Designing an antibody Fv against a bacterial thioredoxin-dependent peroxiredoxin

The binder covers a surface of this bacterial peroxiredoxin formed mainly by two helical stretches and nearby loops, where acidic and basic side chains mix with small nonpolar patches.

Target sequence: MVEVGKKAPLFSLKNQDGKTIKLADFKGKNVVLYFYPKDNTSGCTQEACNFRDEFPKFAEVDAVILGVSPDSVESHKKFIAKYELPFMLLSDENKEVLEKYDVWKEKSMYGRKYMGVERSTFIIDIDGKIKKIFRKVKVANHNNEVLEALKG

Starting Fv: VH: QVQLVQSGAEVKKPGASVKVSCKASGYTFTDHNLNWMRQAPGQGLEWMGWIIPVLDEATYADKFQGRVTFTLDTSISTAYMELSRLRSDDTAVYYCARMERKLYYVSYGLGIWGQGTLVTVSS VL: DVVMTQSPLSLPVTLGQPASISCRSSQSLRQGRSPSYLHWYLQKPGQSPQLLIYLISYRDSGVPDRFSGSGSGTDFTLKISRVEAEDVGVYYCMQHSQKPFTFGQGTKLEIK

Structure prediction before any mutation:
């Protein structure tokens, strides 16, 4: 279902201000849709800050950055304020969009099983089609590989 | 119309405290961080710190740590700066200013400033 | 603390002529936050400061295109291609990369 060259699954989620945001609203723009496990954790904070710090470069290529996690609207608002994030965070508390994008995965740690977000980034082109998929993202240098994919 | 309106001028004696208010209007108060600056007569601008309204969390410049407190009353969209143990060299115009953030885009910098509050400390 | 040093501190300019203001930081603004969070403000006589340029080179809304910013690392410049009477005031650079946020000393621009 989620595959390069196919239309990205549509969704409707609330952002950090409680406003409903639809993926379809960004037709005509490149969209960097990234999925992360949890606000205010070390890796997720670094990833968001890396996108923030490179944000002028994304704006130059007319790209919109959207972050998605199962955190609440209020958690996102606090995360954005603390780290001065210049892009929207979308709340998927019931994991519907995480499941549509096949990023809500069973994980195992020390013999315990739990569900979590596989850190992933989707580049969606101006026609709403998936141009590139990054799965099991390593935060270091991810912003650069995303920028290169937007250009190519 | 986005506005920050500050309380009026104050005259204080050394050792007293002063509390300056900054009332926000025209935007959702918890959407932007508020910064406090001061400017002594004939001098440049000095950052005193900031407060994050949605967290009710303040950071102070080291110079003012222990003498300044930032507080909020979110029910009336108002921030407060209280400076204690005043000295004559605390005579200044005190400003609040909003850190800018645009939807989808970075827009950093102090884009909306209060009109300033003159605090005079004299014996 | 990051020290911001402006030059010149006093800048008399003939109406219609260009002006240039230098701002130098005591350490690279790339440390801490990236991009370089360097902003320029104008304080007109009797007024609060107003934002002119953010992130080195982006003009704030309503700022005329005769104002431009440039620089990197530790060296930054504000240029006015053609000074007008309304440009009189004190110009400040500000770094927002490391706390405490710091301003330059100010450059007073006057029409001579």
């Amino acid at each position: 279902m989620v595959e390069v060259g196919k239309k990205a699954p549509l969704f409707s989620l609330k952002n950090q201000d409680g406003k409903t945001i639809k993926l379809a609203d960004f037709k005509g723009k490149n969209v960097v849709l990234y999925f992360y496990p949890k606000d205010n954790t070390s890796g997720c904070t670094q990833e968001a800050c890396n996108f923030r710090d490179e944000f002028p470069k994304f704006a130059e290529v007319d790209a919109v950055i959207l972050g998605v996690s199962p955190d609440s609207v209020e958690s996102h608002k606090k995360f954005i304020a603390k780290y001065e994030l210049p892009f929207m965070l979308l709340s998927d508390e019931n994991k519907e969009v995480l499941e549509k994008y096949d990023v809500w995965k069973e994980k195992s740690m020390y013999g315990r099983k739990y569900m979590g977000v596989e850190r992933s980034t989707f580049i969606i082109d101006i026609d709403g089609k998936i141009k590139k998929i990054f799965r099991k993202v390593k935060v270091a240098n991810h912003n650069n590989e995303v920028l290169e994919a937007l250009k190519g | 119309q986005v506005q920050l309106v500050q309380s009026g001028a104050e005259v204080k004696k050394p050792g007293a405290s002063v509390k300056v208010s900054c009332k926000a209007s025209g935007y959702t108060f918890t959407d932007h961080n508020l910064n406090w600056m001061r400017q002594a007569p004939g001098q440049g601008l000095e950052w005193m710190g900031w407060i994050i309204p949605v967290l009710d969390e303040a950071t102070y410049a080291d110079k003012f740590q222990g003498r300044v407190t930032f507080t909020l009353d979110t029910s009336i969209s108002t921030a407060y700066m209280e400076l204690s143990r005043l000295r004559s060299d605390d005579t200044a115009v005190y400003y609040c200013a909003r850190m800018e953030r645009k939807l989808y885009y970075v827009s950093y910098g102090l884009g909306i400033w209060g009109q300033g509050t003159l605090v005079t400390v004299s014996s | 603390d990051v020290v911001m040093t402006q030059s010149p501190l006093s800048l008399p300019v003939t109406l219609g002529q260009p002006a240039s203001i230098s701002c130098r930081s005591s350490q690279s603004l790339r440390q801490g936050r990236s991009p370089s969070y360097l902003h320029w403000y104008l304080q007109k006589p009797g007024q609060s400061p107003q934002l002119l340029i953010y992130l080195i080179s982006y003009r704030d809304s309503g700022v005329p295109d005769r104002f431009s910013g440039s620089g990197s690392g530790t060296d930054f410049t504000l240029k006015i291609s053609r000074v007008e009477a309304e440009d009189v005031g004190v110009y400040y650079c500000m770094q927002h990369s490391q706390k405490p946020f710091t301003f330059g000393q100010g450059t007073k621009l006057e029409i001579k």

All structures and binding effects here come from evaluating computer-modelled interfaces, and none is measured. Binder residues are marked heavy or light, and numbering runs sequentially along each chain.

1. Q: What comes of changing heavy Ile52 to Thr in CDR-H2? A: The design comes out behind in the prediction, and the starting Fv remains the template. The isoleucine only grazes target Ala81 and Lys82. With the smaller, more polar threonine, the complex cannot be modelled reliably, so the cause is unclear.

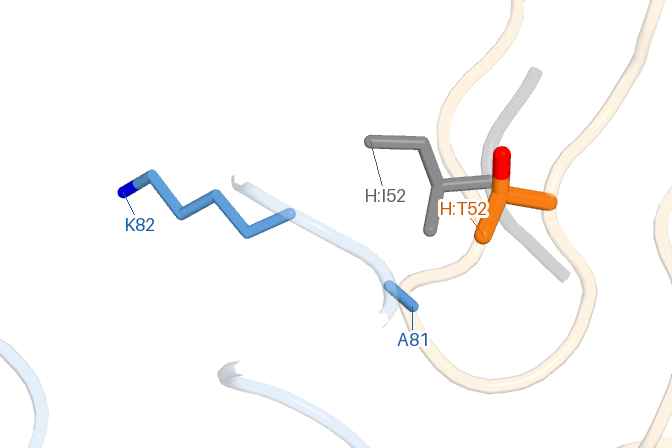
Heavy Ile52 to Thr beside target Ala81 and Lys82, with the old side chain gray, the new one orange and target residues blue. These views use one predicted model apiece and draw its polar contacts as dashes; some don't hold up in repeat predictions, and the text doesn't count them.

2. Q: How does light Leu29 to Arg in CDR-L1 fare? A: It is predicted to be highly advantageous, and this design becomes the template. Neither side chain holds a steady target contact, so the effect is probably indirect. Heavy Thr30 gains a hydrogen bond to target Lys77, and light Arg33 settles against target Glu84. Heavy Arg101 trades its contact with target Ile80 for a salt bridge to target Asp17.

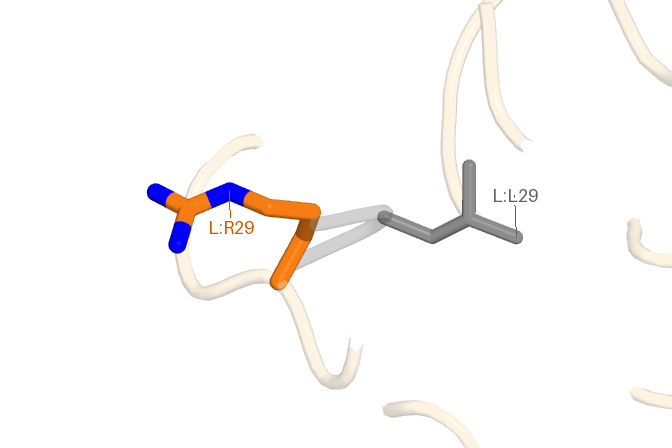
Light Leu29 to Arg, with no target residue near enough to draw.

3. Q: What about heavy Met99 to Ala in CDR-H3 with light Ser36 to Gly in CDR-L1? A: The pair is predicted to be harmless, without a gain, so the template stays. Heavy position 99 loses a marginal contact with target Glu84, and light position 36 goes from resting on target Pro56 to brushing it. Both side chains appear dispensable.

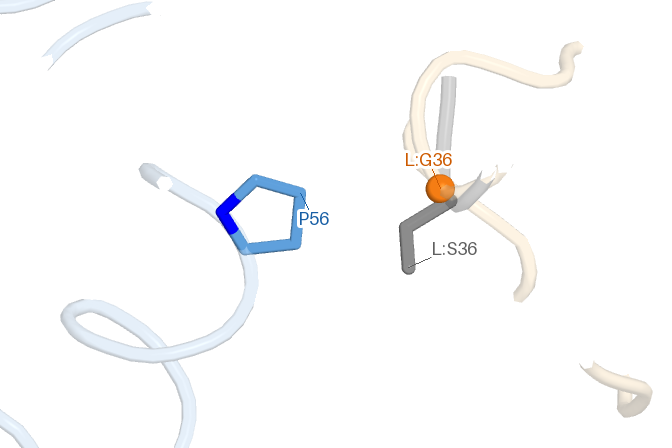
Light Ser36 to Gly beside target Pro56.

4. Q: What follows from heavy Leu55 to Asp in CDR-H2 with heavy Arg101 to His in CDR-H3? A: The design is predicted to bind more weakly than the template. Heavy position 55 keeps its contact with target Lys78 but loses target Lys82. The histidine lies against target Ile80 and Glu84 instead of bridging to target Asp17. Heavy Lys102 takes over that salt bridge, apparently without making up the losses. Neither edit can be blamed alone.

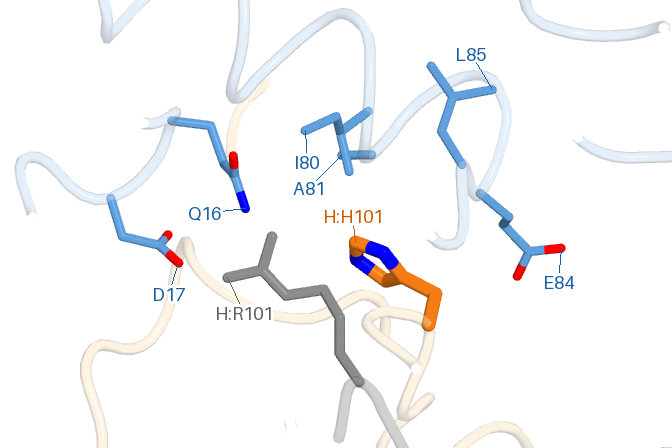
Heavy Arg101 to His among target residues including Asp17, Ile80 and Glu84.

5. Q: How do heavy Lys102 to Gly in CDR-H3 and light Ser34 to Leu in CDR-L1 fare together? A: They come out ahead in the prediction, and both join the template. The leucine keeps the serine's backbone hydrogen bond to target Asp53 and adds contacts with target Glu54 and Lys57, plausibly along their nonpolar stems. Light Arg33 also gains a backbone hydrogen bond to target Asp53. Heavy Lys102 has no steady partner, while the glycine skims target Pro86. The credit cannot be divided.

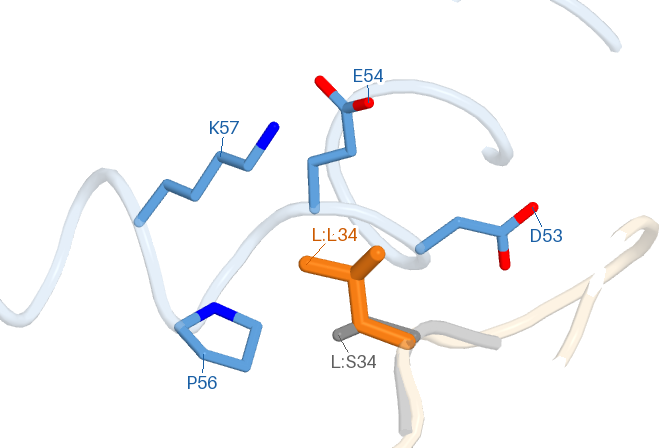
Light Ser34 to Leu beside target Asp53, Glu54, Pro56 and Lys57.

6. Q: What about heavy Met99 to Arg in CDR-H3 with light Tyr58 to Phe in CDR-L2? A: The design comes out about level in the prediction and is not kept. The arginine turns a faint contact with target Glu84 into a salt bridge, perhaps offset by the cost of stripping water from the charges. The ring at light position 58 still grazes target Ala59 but no longer reaches target Glu60.

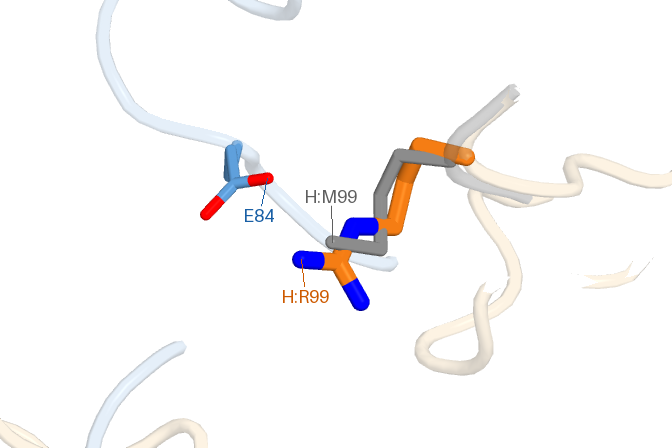
Heavy Met99 to Arg beside target Glu84.

7. Q: What does light His96 to Ser in CDR-L3 do? A: It is predicted to be severely damaging. The histidine hydrogen-bonds to target Glu84, which serine seems too short to reach. Heavy Asn33 also loses its hydrogen bond to the backbone of target Ala81. A new salt bridge from light Lys99 to target Glu84 evidently does not compensate.

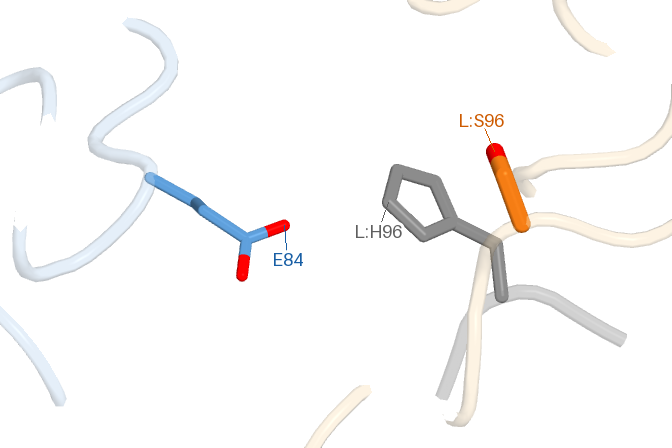
Light His96 to Ser beside target Glu84.

8. Q: What comes of heavy Thr28 to Tyr in CDR-H1 with light Tyr37 to Arg in CDR-L1? A: The pair is predicted to be harmful. Light Tyr37 hydrogen-bonds to the backbone of target Arg52 and leans on target Pro56. Its replacement forms a salt bridge with target Glu84 but presses a positive charge against target Arg52. The binder shifts, losing the bonds from heavy Thr30 and Arg101. Heavy position 28 gives up only a glancing contact with target Lys77, though it may contribute.

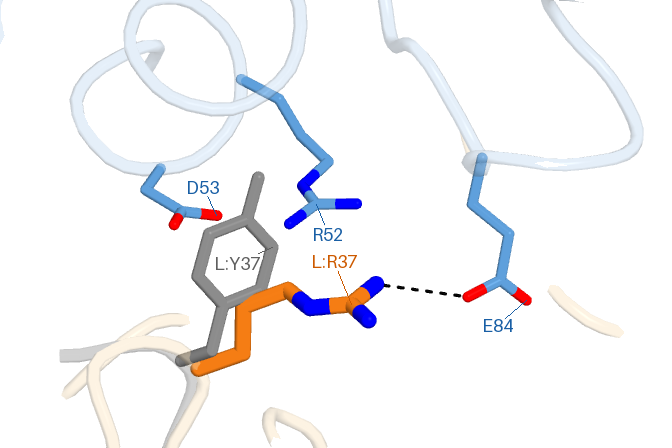
Light Tyr37 to Arg near target Arg52, Asp53 and Glu84, with the old binder overlaid on the new pose.

9. Q: How does light Tyr58 to Phe fare alone? A: It is predicted to be tolerated, with no real change, and the template stands. Faint contacts with target Ala59 and Glu60 become a firmer one with Ala59 alone. The hydroxyl seems unimportant, which suggests that heavy Arg99 in design 6 is also roughly neutral.

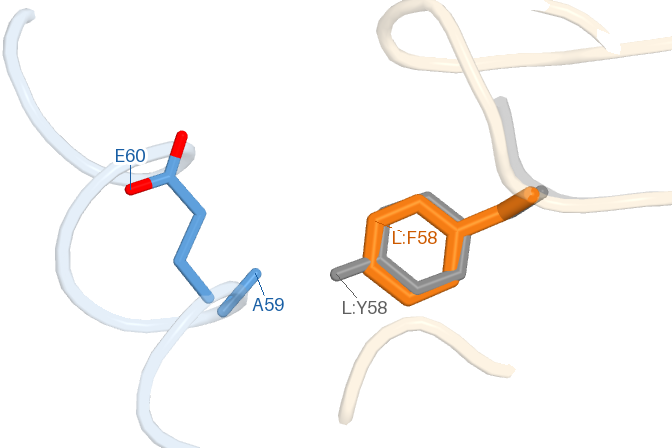
Light Tyr58 to Phe beside target Ala59 and Glu60.

10. Q: What if heavy Asp31 to Lys in CDR-H1 accompanies light Tyr37 to Arg? A: The design falls behind the template in the prediction. Heavy position 31 loses its salt bridge to target Lys77, and the new lysine hardly reaches target Asp17. Light Arg37 again pairs with target Glu84 while crowding target Arg52, and the binder again shifts. The repetition casts suspicion on this arginine without isolating it.

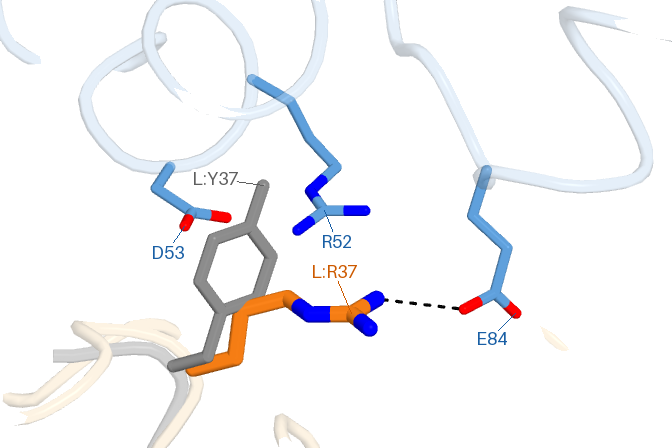
Light Tyr37 to Arg beside target Arg52, Asp53 and Glu84, with the old binder superimposed on the new pose.

11. Q: What follows from heavy Met99 to Glu in CDR-H3 with light Gly32 to Tyr in CDR-L1? A: Binding is predicted to be much weaker. The glutamate puts a negative charge near target Glu84, and light Arg33 loses its bonds to target Glu84 and Asp53. Light position 32 only brushes target Asp53 either way. Repulsion would fit the tolerance of Ala and Arg at heavy position 99, but replacing a flexible glycine could also strain CDR-L1.

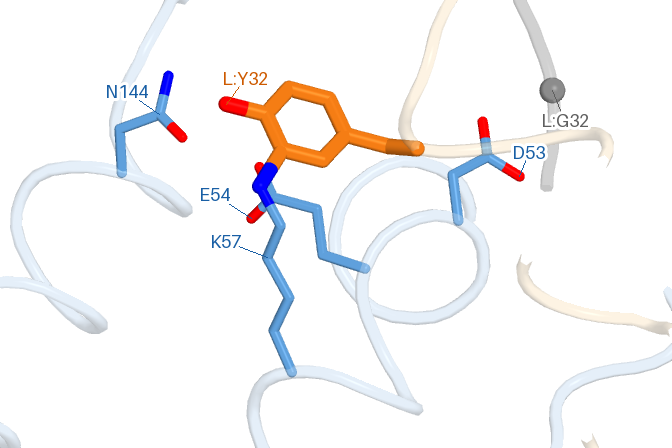
Light Gly32 to Tyr near target Asp53, Glu54, Lys57 and Asn144, with the old binder overlaid on the new pose.

12. Q: What about heavy Thr28 to Ile in CDR-H1 with heavy Tyr108 to Arg in CDR-H3? A: In the prediction, the pair comes out behind. Heavy position 28 grazes target Lys77 as before, while heavy position 108 loses its slight contacts with target Glu84 and Pro86. Such small changes do not readily explain the result.

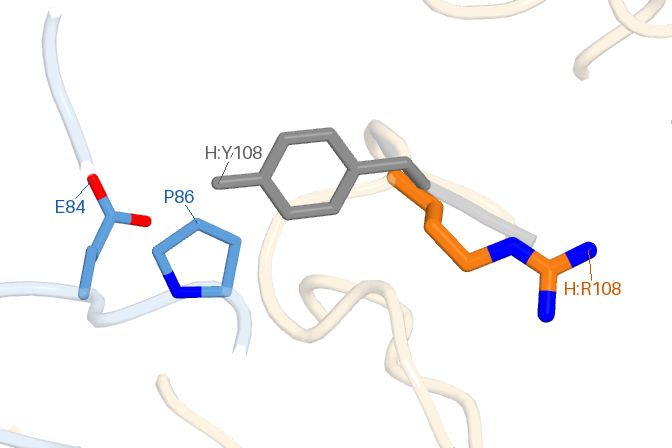
Heavy Tyr108 to Arg beside target Glu84 and Pro86.

13. Q: What does heavy Asp31 to Ser in CDR-H1 do? A: The edit is predicted to be harmful. The aspartate forms a salt bridge with target Lys77 despite lying near target Asp17, whereas serine merely skims both. The attraction apparently outweighs the repulsion, consistent with design 10.

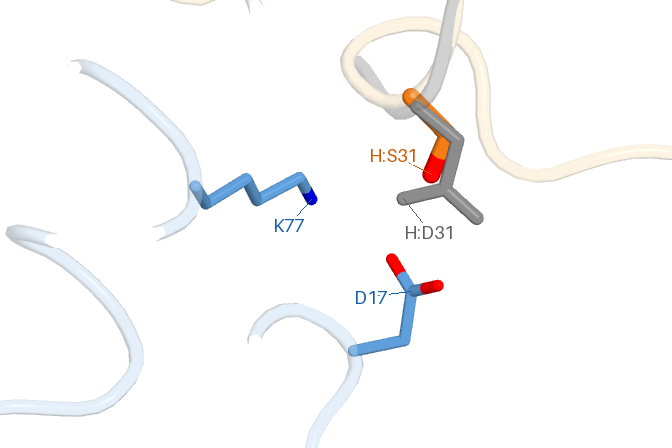
Heavy Asp31 to Ser beside target Asp17 and Lys77.

14. Q: How does heavy Arg101 to Glu in CDR-H3 fare? A: It comes out far behind in the prediction. The arginine pairs with target Asp17, which a glutamate would be expected to repel. This remains an inference, because the edited binder cannot be placed with confidence.

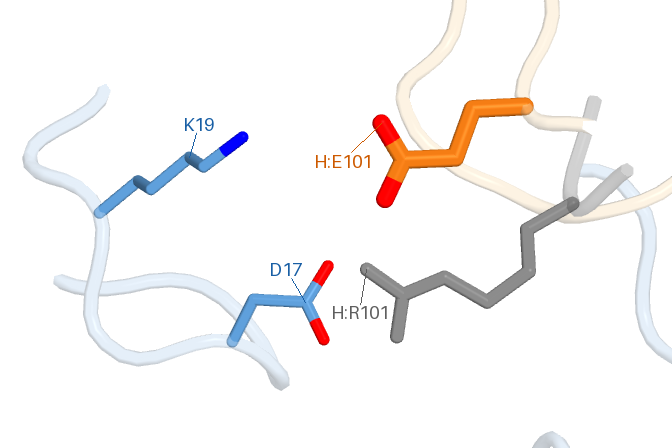
Heavy Arg101 to Glu near target Asp17 and Lys19, with the old binder overlaid on the new pose.

15. Q: What comes of heavy Leu55 to Tyr in CDR-H2? A: The design is predicted to bind far more weakly. Both side chains rest against target Lys78 and Lys82, so the contacts offer no explanation. The larger, rigid ring may simply fit less well.

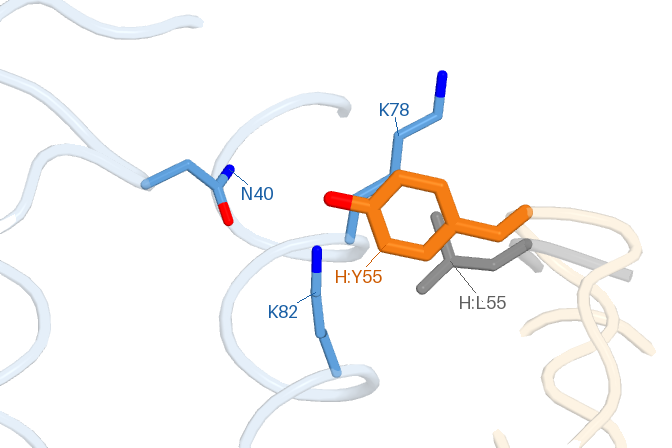
Heavy Leu55 to Tyr beside target Asn40, Lys78 and Lys82.

The best overall is design 5, carrying light Leu29 to Arg, light Ser34 to Leu and heavy Lys102 to Gly. It is predicted to bind much more tightly than the starting Fv, and its interface is modelled with confidence.

Final Fv: VH: QVQLVQSGAEVKKPGASVKVSCKASGYTFTDHNLNWMRQAPGQGLEWMGWIIPVLDEATYADKFQGRVTFTLDTSISTAYMELSRLRSDDTAVYYCARMERGLYYVSYGLGIWGQGTLVTVSS VL: DVVMTQSPLSLPVTLGQPASISCRSSQSRRQGRLPSYLHWYLQKPGQSPQLLIYLISYRDSGVPDRFSGSGSGTDFTLKISRVEAEDVGVYYCMQHSQKPFTFGQGTKLEIK

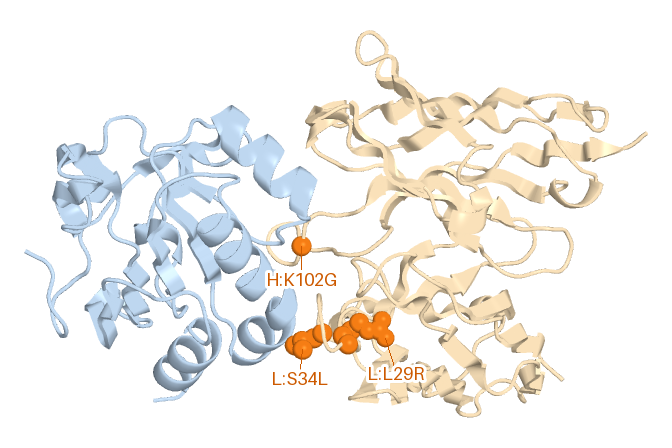
The final complex, with the target pale blue, the binder pale orange and side chains that differ from the start as orange spheres.

Against this target, the predictions favor well-placed polar partners: light His96 hydrogen-bonding to target Glu84, basic heavy Arg101 facing target Asp17, and acidic heavy Asp31 facing target Lys77. In CDR-H2 they favor aliphatic side chains, with heavy Ile52 on target Ala81 and heavy Leu55 on target Lys78 and Lys82. In CDR-L1 they favor light Arg29, which seems to act indirectly, while light Arg33 engages target Asp53 and Glu84. Paired edits also support nonpolar light Leu34, small heavy Gly102, and aromatic light Tyr37 and heavy Tyr108.

The predictions discourage reversing the charge at heavy position 101, removing it at heavy 31, shortening light 96 to serine, and placing threonine at heavy 52 or tyrosine at heavy 55. Less certainly, they discourage adding like charges beside target Glu84 or Arg52. An extra salt bridge to target Glu84 brings no predicted gain in designs 6, 7, 8 and 10, so it is a poor reason to give up an established hydrogen bond.